Interviewer: How does an antibody grip a site where greasy strand residues sit beside charged side chains and exposed backbone? The target is small ribosomal subunit protein cS23 from Corallinoideae: MKKFTFKILWLENNVALAIDHVVDHGYSPLTSYFFWPRNDAWVQIKTELDSKPWISENDKIDLLNKATAIINYWQENGKEKSILKAQNKFPEFIFCGNN

The starting Fv is: VH: QVQLVQSGAEVKKPGSSVKVSCKASGGSIDDYAIGWVRQAPGQGLEWVGSVILLFGLKNYARKFQGRVTITADKSSNIAYMELTSLRFEDTAVYYCARTDLDLTHLFAALSLHYGVVWGQGTTVTVSS VL: QSALTQPPSASGSPGQSVTISCTGTYNDDNAYYYVSWYQQHAGKVPKLMIFEDSKRSSGVPDRFSGSKSGNTASLTVSGLQAEDEADYYCSSWALRANELVFGGGTKLTVL

Co-folded model of the target and the binder:
């Protein structure tokens, strides 16, 4: 059972990432949304996770690697790409975007 | 204080379109999410769609996709909901609402919860 | 199938407590984000009472409380008063469907 999940806003000019804690039959926000490339969302996520000493280092590394993968995929494919392709590539994440 | 004032009642024929306006006073509409909720006579609340202007995000209920367009004009501070191919079951009171943006809870902003302010409602009657 | 189920009616006598349930349909890892509760008196616009499962909106008396456990949210109205007679709706964002869902509503009668 996963402890964390990403919520992703898949936008034309940005991708936004937030992390939630997975709780009993639901989610609890861990972070706010951080926007790439409007800001350096990866650094913002790292700073936020580092401020939470109760999150294990292995979990932090895993989350940052996933953030890198999402950002790289959006950078390569996001401008005109359907949110459906992103959802298929990362079925474990929760996406919202223009419909 | 933000107030939302909606356009007046409309009577429309099946197959036509309606465009309901929602003017915000006391604040800029690009500072929040704008949503539209309808209520048929004697029925419950039903979400039509929401927009977050700051991010260009528009999200419509599947039931209305293809028939609804939600827009806004920042300069006039007016949001609009246009529903096309009207049917008898589209007879309802249509409410606009706004909610404050919260970067921690952007999905919640789409849900019209925090700081929500409602317009007075616009009755749309679809009759032959 | 994204749905929030409420009992169609509830009742109580003045001074008593009444709890209204709101249960989500799960297909999987579920599905609903924060729950809100709305009060609507006949002929009036809806009023937000509870947001983020349990937080009271500004001006809402503390006799209104919300909670969530598992796939069920609850609105409890304690110290029931005549003005509490209204329709009550829960709502939540259905994460996989990407849409806001309202419950069917509960008509609360004060006896």
């Amino acid at each position: 059972m996963k402890k964390f999940t990403f919520k992703i806003l898949w936008l034309e000019n940005n991708v936004a990432l937030a992390i939630d804690h997975v709780v009993d039959h639901g989610y609890s926000p861990l972070t706010s949304y951080f926007f790439w490339p409007r800001n350096d969302a990866w650094v913002q996520i790292k700073t936020e996770l580092d401020s939470k000493p109760w999150i294990s280092e292995n979990d932090k590394i895993d989350l940052l690697n996933k953030a890198t993968a999402i950002i790289n995929y959006w950078q390569e494919n996001g401008k005109e790409k359907s949110i459906l392709k992103a959802q298929n590539k990362f079925p474990e994440f929760i996406f919202c975007g223009n419909n | 204080q933000v107030q939302l004032v909606q356009s007046g009642a409309e009577v429309k024929k099946p197959g036509s379109s309606v465009k309901v306006s929602c003017k915000a006073s006391g604040g800029s509409i690009d500072d929040y999410a704008i949503g539209w909720v309808r209520q048929a006579p004697g029925q419950g609340l039903e979400w039509v769609g929401s927009v977050i202007l700051l991010f260009g995000l528009k999200n419509y209920a599947r039931k209305f996709q293809g028939r609804v367009t939600i827009t806004a004009d920042k300069s006039s501070n007016i949001a609009y909901m246009e529903l096309t191919s009207l049917r008898f079951e589209d007879t309802a009171v249509y409410y606009c609402a706004r909610t404050d943006l919260d970067l921690t809870h952007l999905f919640a902003a789409l849900s019209l919860h925090y700081g929500v302010v409602w317009g007075q409602g616009t009755t749309v009657t679809v009759s032959s | 199938q994204s749905a929030l189920t409420q009992p169609p009616s509830a009742s109580g006598s003045p001074g008593q407590s009444v709890t209204i349930s709101c249960t989500g349909t799960y297909n999987d890892d579920n599905a609903y984000y924060y729950v809100s509760w709305y009060q609507q008196h006949a002929g009036k616009v809806p009023k937000l009472m509870i947001f983020e499962d349990s937080k009271r909106s500004s001006g809402v008396p503390d006799r209104f409380s919300g909670s969530k456990s598992g796939n069920t949210a609850s609105l409890t109205v304690s110290g029931l008063q005549a003005e509490d007679e209204a329709d009550y709706y829960c709502s939540s964002w259905a994460l996989r469907a990407n849409e806001l869902v309202f419950g069917g509503g509960t008509k609360l009668t004060v006896l």

Designer: It has to cover the nonpolar patches while giving polar groups partners to replace water. All structures and binding effects here are computed, not measured. Numbering is sequential along each chain. Binder residues carry VH or VL, and the rest are the target's.

Interviewer: The first round is VL L95F, at a leucine resting against target I94. What happens?

Designer: It is predicted to weaken binding. No reliable pose emerges, so I can only guess that the ring fits poorly.

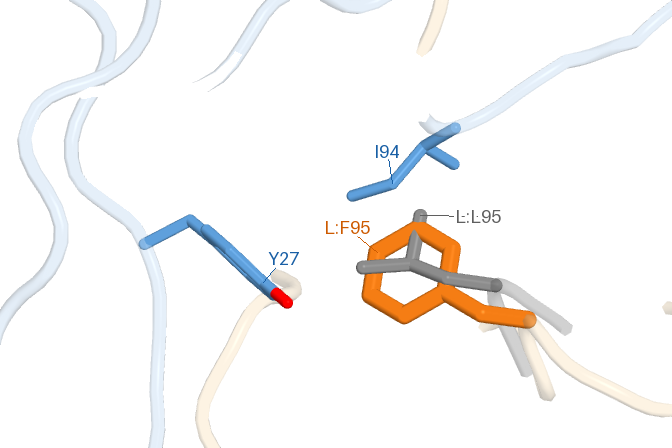
VL L95F laid onto the earlier design's pose near target Y27 and I94, with the old side chain gray, the new one orange and target residues blue. Throughout, dashed lines are the polar contacts of just the one model drawn; the text follows the consensus of the predictions, so the two can differ.

Interviewer: What about VL L95T with VH N59F? That asparagine hydrogen-bonds to N99 and the backbone of G97.

Designer: The pair ranks far lower, with an uncertain pose. Phenylalanine cannot make those bonds, though either mutation could be responsible.

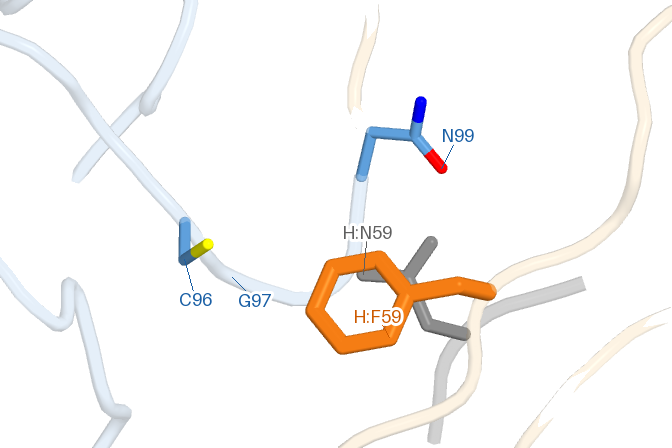
VH N59F with target C96, G97 and N99.

Interviewer: Next come VH L103G, VL N30R and VL N98E. The leucine shares backbone hydrogen bonding with target Y33, VL N30 has no steady contact, and VL N98 grazes Q87, F95 and C96.

Designer: This variant is predicted to bind worse. Glycine might loosen the loop, but without a dependable pose the cause stays open.

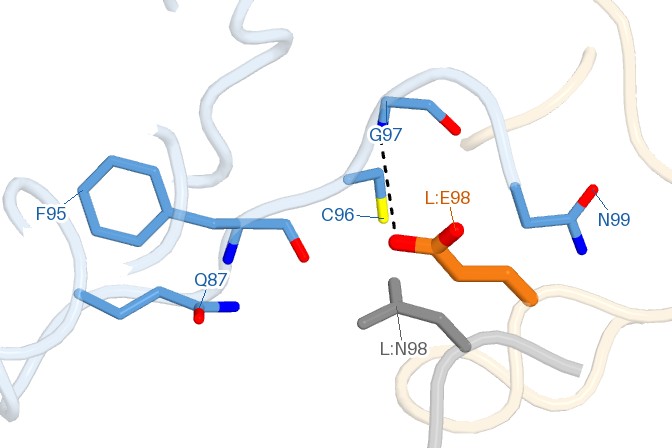
VL N98E with target Q87, F95, C96, G97 and N99.

Interviewer: And VH L57N with VH N59A? The leucine lies against L11 and G97, near the asparagine's bonds to G97 and N99.

Designer: That is expected to be a much weaker binder. Its pose is unresolved, but giving up nonpolar packing and a hydrogen-bonding amide together is plausibly costly.

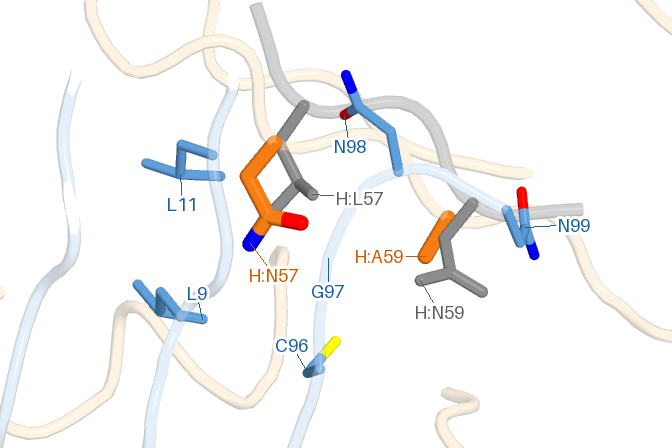
VH L57N and N59A with target L9, L11 and C96 through N99.

Interviewer: Suppose the same positions become VH L57V and VH N59S?

Designer: The result is inferior by the score. Valine keeps G97 but loses L11, and serine bonds only to N99, suggesting that both are too short. VL R96 gains a bond to Q87, while VH L103 loses its backbone pairing.

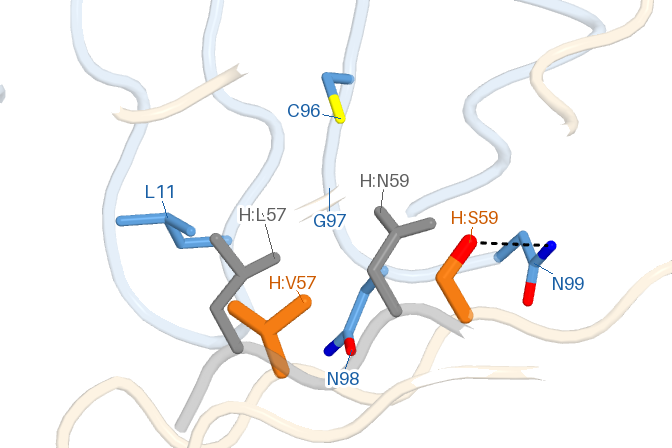
VH L57V and N59S with target L11 and C96 through N99.

Interviewer: Then VH L106I with VL N30L? VH L106 nestles against target L9, Y33 and F35, while VL N30 has no regular partner.

Designer: They are predicted to weaken binding greatly, and no pose is trustworthy. Isoleucine branches nearer the backbone and may fit badly, but its effect isn't isolated.

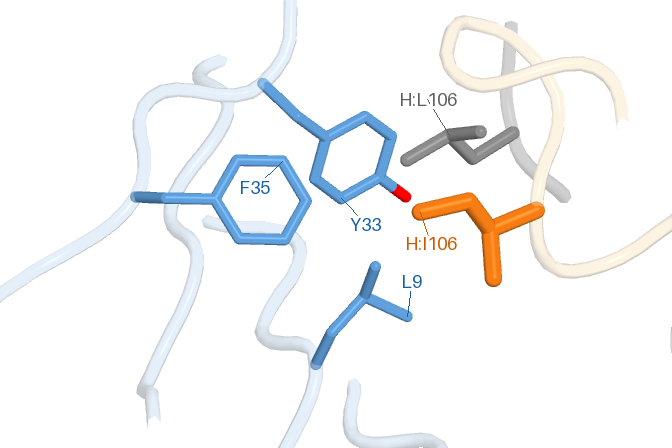
VH L106I with target L9, Y33 and F35.

Interviewer: What does VL L95D do to the contact with I94?

Designer: The design ranks lower. Aspartate only skims Q87, I94 and F95, and its charge is probably a poor substitute for leucine's packing.

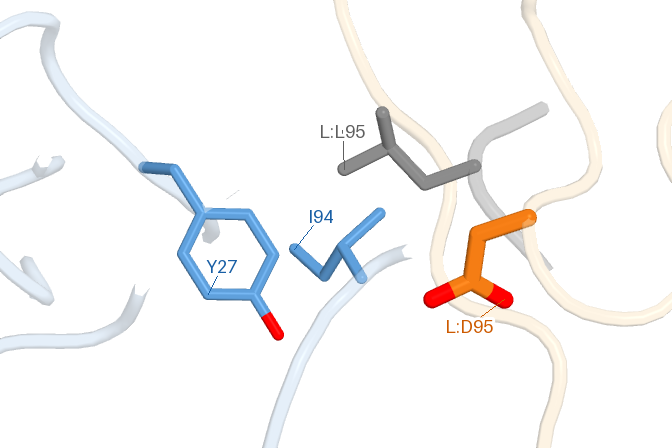
VL L95D with target Y27 and I94.

Interviewer: Now combine VH L103F, VL Y33G and VL L95I. The leucines meet target Y33 and I94 respectively, and the tyrosine leans on K7 and Y27.

Designer: The combination is predicted to bind far worse. Glycine removes the ring's packing surface, but the pose is too uncertain to assign blame. The starting design remains the baseline.

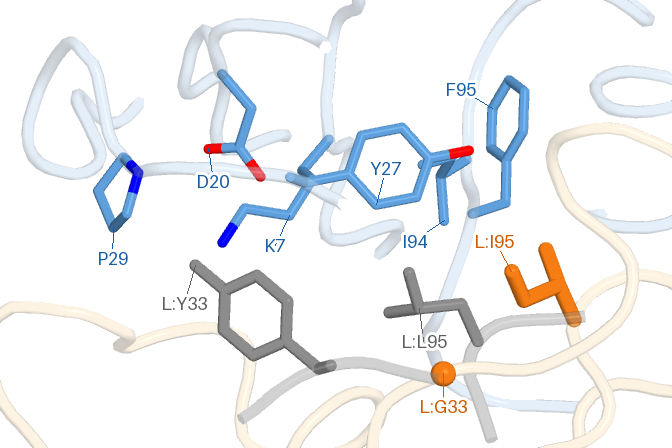
VL L95I and Y33G with target K7, D20, Y27, P29, I94 and F95.

Interviewer: What if that tyrosine over K7 and Y27 changes alone, as VL Y33E?

Designer: That is predicted to strengthen binding and becomes the baseline. Glutamate forms a salt bridge with K7, likely serving the lysine's charge better than the ring does. VH T104 also gains a hydrogen bond to S32, and VL R96 one to the F93 backbone.

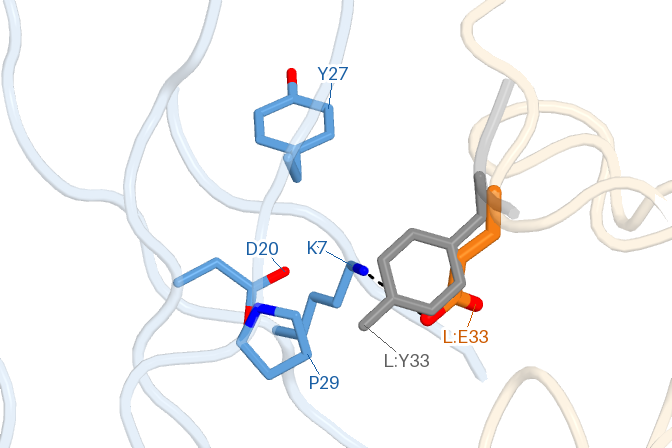
VL Y33E with target K7, D20, Y27 and P29.

Interviewer: How about VH L106M, at the leucine against target L9, Y33 and F35?

Designer: It ranks about level, so leucine stays. Methionine misses F35, and VH T104 loses its bond, but covering target L9 and Y33 seems sufficient.

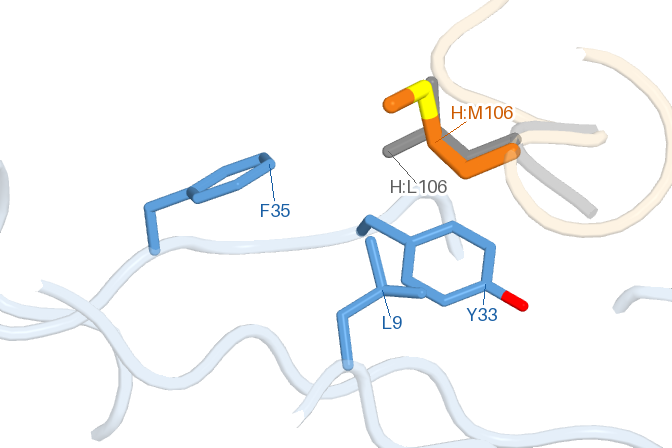
VH L106M with target L9, Y33 and F35.

Interviewer: Neither VL D29 nor VL N30 holds a steady contact. What do VL D29V and VL N30R bring?

Designer: Predicted binding is essentially unchanged, and neither is kept. Arginine lies along V22, G26 and Y27 and bonds to the backbone of V23 and G26. Valine merely brushes D24 and H25, and VH T104 loses its bond to S32, so gains and losses may cancel.

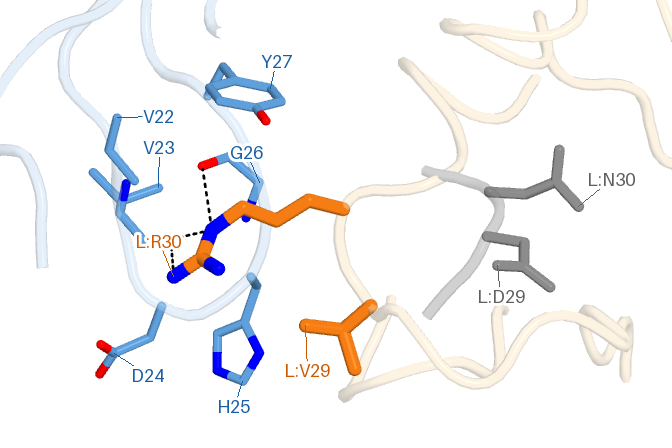
VL N30R and D29V with target V22 through Y27, the old binder laid onto the new pose.

Interviewer: And VL N30R with VH D100E, another position without a steady contact?

Designer: This pair is superior by the score and joins the baseline. Arginine makes the same backbone bonds and also reaches H25, while the retained VL D29 packs against H25 and hydrogen-bonds to it. Arginine and aspartate may cooperate, although VH E100, still without a stable partner, could help indirectly.

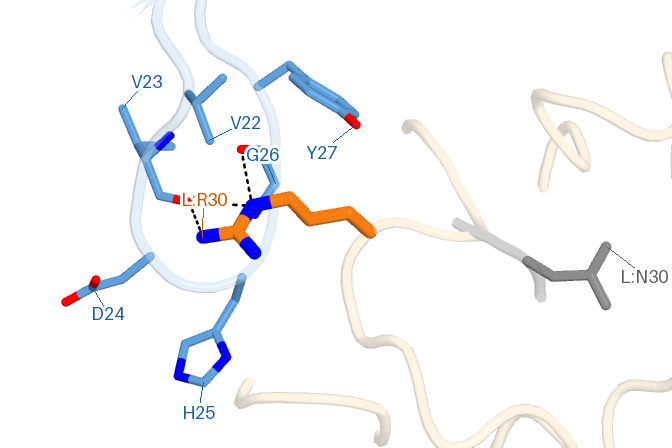
VL N30R with target V22 through Y27, the old binder laid onto the new pose.

Interviewer: Take VH F55L, VH S111G and VL A97K. The phenylalanine touches F35 and R38, and the others have no consistent contact.

Designer: This is expected to be a stronger binder, so all three carry forward. Leucine keeps only F35, the glycine and lysine gain no steady partners, and VH L57 loses contact with target N98. The contacts don't explain the improvement.

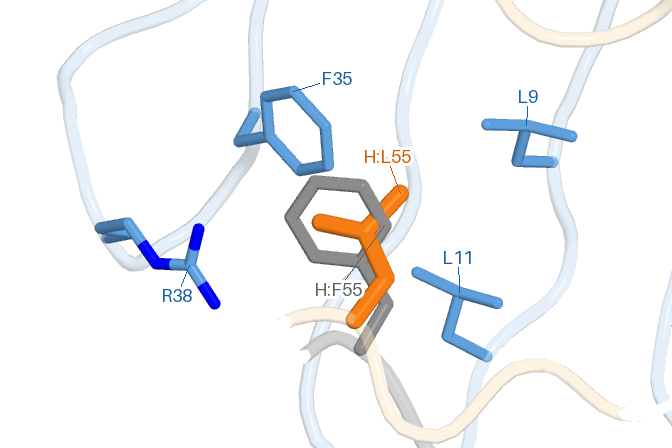
VH F55L with target L9, L11, F35 and R38.

Interviewer: VL N98 now bonds to the F95 backbone and packs against C96. What does VL N98L do?

Designer: It ranks far lower. Leucine only grazes I83, Q87, F95 and C96, and cannot replace the amide's bond. That loss may shift the interface, since VH L103, L106 and F107 all shed contacts, although VL G70 gains a bond to H25.

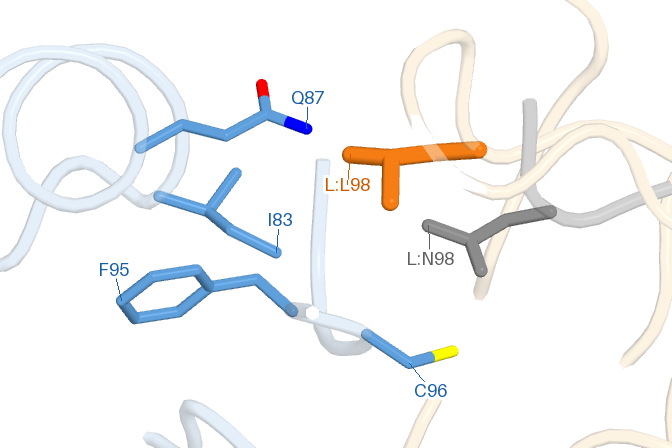
VL N98L with target I83, Q87, F95 and C96.

Interviewer: And VH T104S, where threonine now lightly touches target P29, T31, S32 and Y33?

Designer: The score hardly moves, so threonine stays. Serine hydrogen-bonds to S32, but that may gain little over bonding to water.

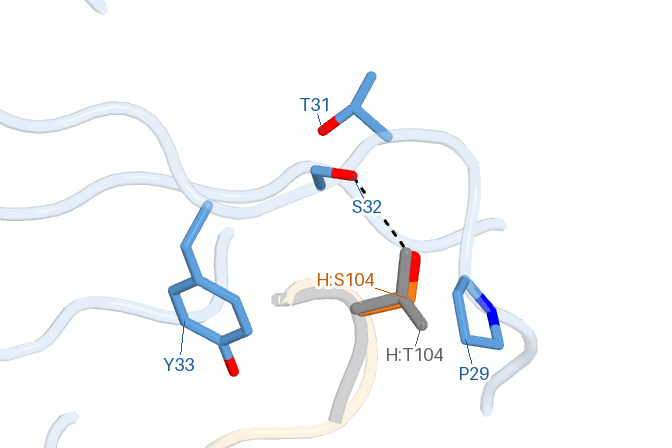
VH T104S with target P29, T31, S32 and Y33.

Interviewer: Consider VH L55E, VH L103F and VH F107W. The leucines meet target F35 and the Y33 backbone respectively, and the phenylalanine spans target K7, I8, L9, Y33 and I94 through C96.

Designer: Together they are predicted to bind much worse. Glutamate keeps F35 and forms a salt bridge with R38. However, VH F103 trades the backbone pairing for packing on F35, and tryptophan loses I8 and F95. The larger rings may disturb the central fit, though no mutation is isolated.

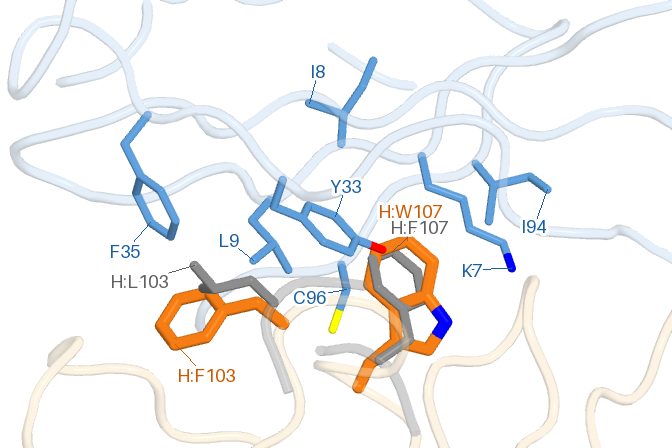
VH F107W and L103F with target K7, I8, L9, Y33, F35, I94 and C96.

Interviewer: What about VH L103I with VL L95P? The first leucine pairs with the target Y33 backbone, and the second now contacts Y27 and I94.

Designer: That variant is markedly inferior by the score. Isoleucine rests on S32 without the pairing, and proline scarcely reaches I94 and F95. VL R30 and VL R96 lose their bonds to G26 and F93 respectively, perhaps because the loops shift.

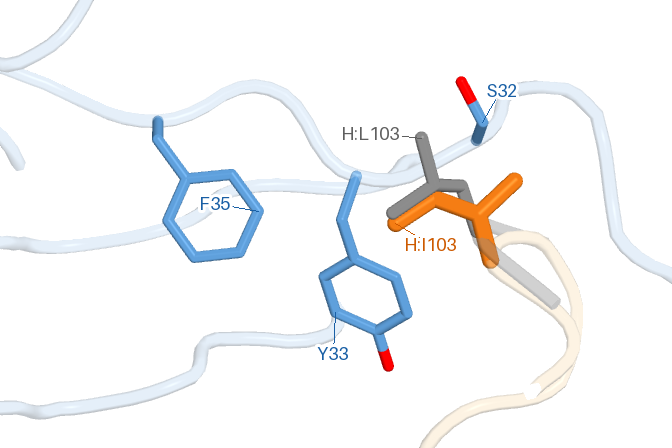
VH L103I with target S32, Y33 and F35.

Interviewer: Which design is best overall?

Designer: The one carrying VH F55L, D100E and S111G with VL N30R, Y33E and A97K. It ranks far above the start and has a confidently predicted interface: VH: QVQLVQSGAEVKKPGSSVKVSCKASGGSIDDYAIGWVRQAPGQGLEWVGSVILLLGLKNYARKFQGRVTITADKSSNIAYMELTSLRFEDTAVYYCARTELDLTHLFAALGLHYGVVWGQGTTVTVSS VL: QSALTQPPSASGSPGQSVTISCTGTYNDDRAYEYVSWYQQHAGKVPKLMIFEDSKRSSGVPDRFSGSKSGNTASLTVSGLQAEDEADYYCSSWALRKNELVFGGGTKLTVL

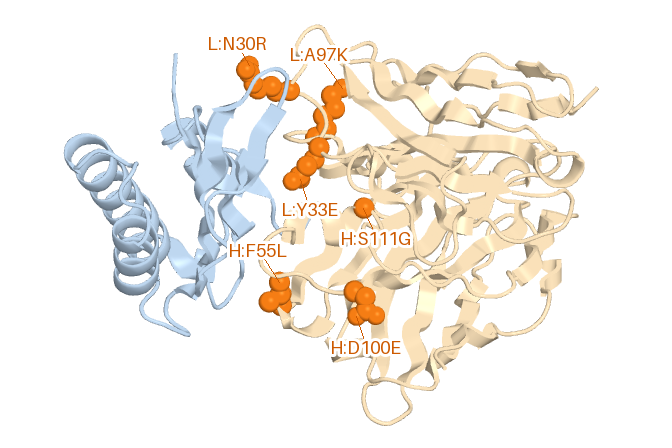
The final complex, with the target pale blue, the binder pale orange and side chains that differ from the start as orange spheres.

Interviewer: So what does this target want from a binder?

Designer: The predictions favor a nonpolar center surrounded by well-placed polar groups. VH F107 covers the strands around L9 and I94, with leucine or methionine at VH 106. Leucines at VH 55, VH 57 and VL 95 meet F35, L11 and I94 respectively, and VH L103 pairs with the target Y33 backbone.

Around that center, they favor glutamate at VL 33 for K7, and arginine at VL 30 with aspartate at VL 29 for the stretch from V22 to Y27. Asparagines at VL 98 and VH 59 bond to the backbone of F95 and G97, while VH G56, K58, Y60 and Q65 hold target N98 and N99.

They disfavor making VL N98 greasy or giving VL 95 a ring or an acid. With less certainty, because those mutations come in groups, avoid shortening VH 57 and 59, replacing VH L103 or enlarging VH F107.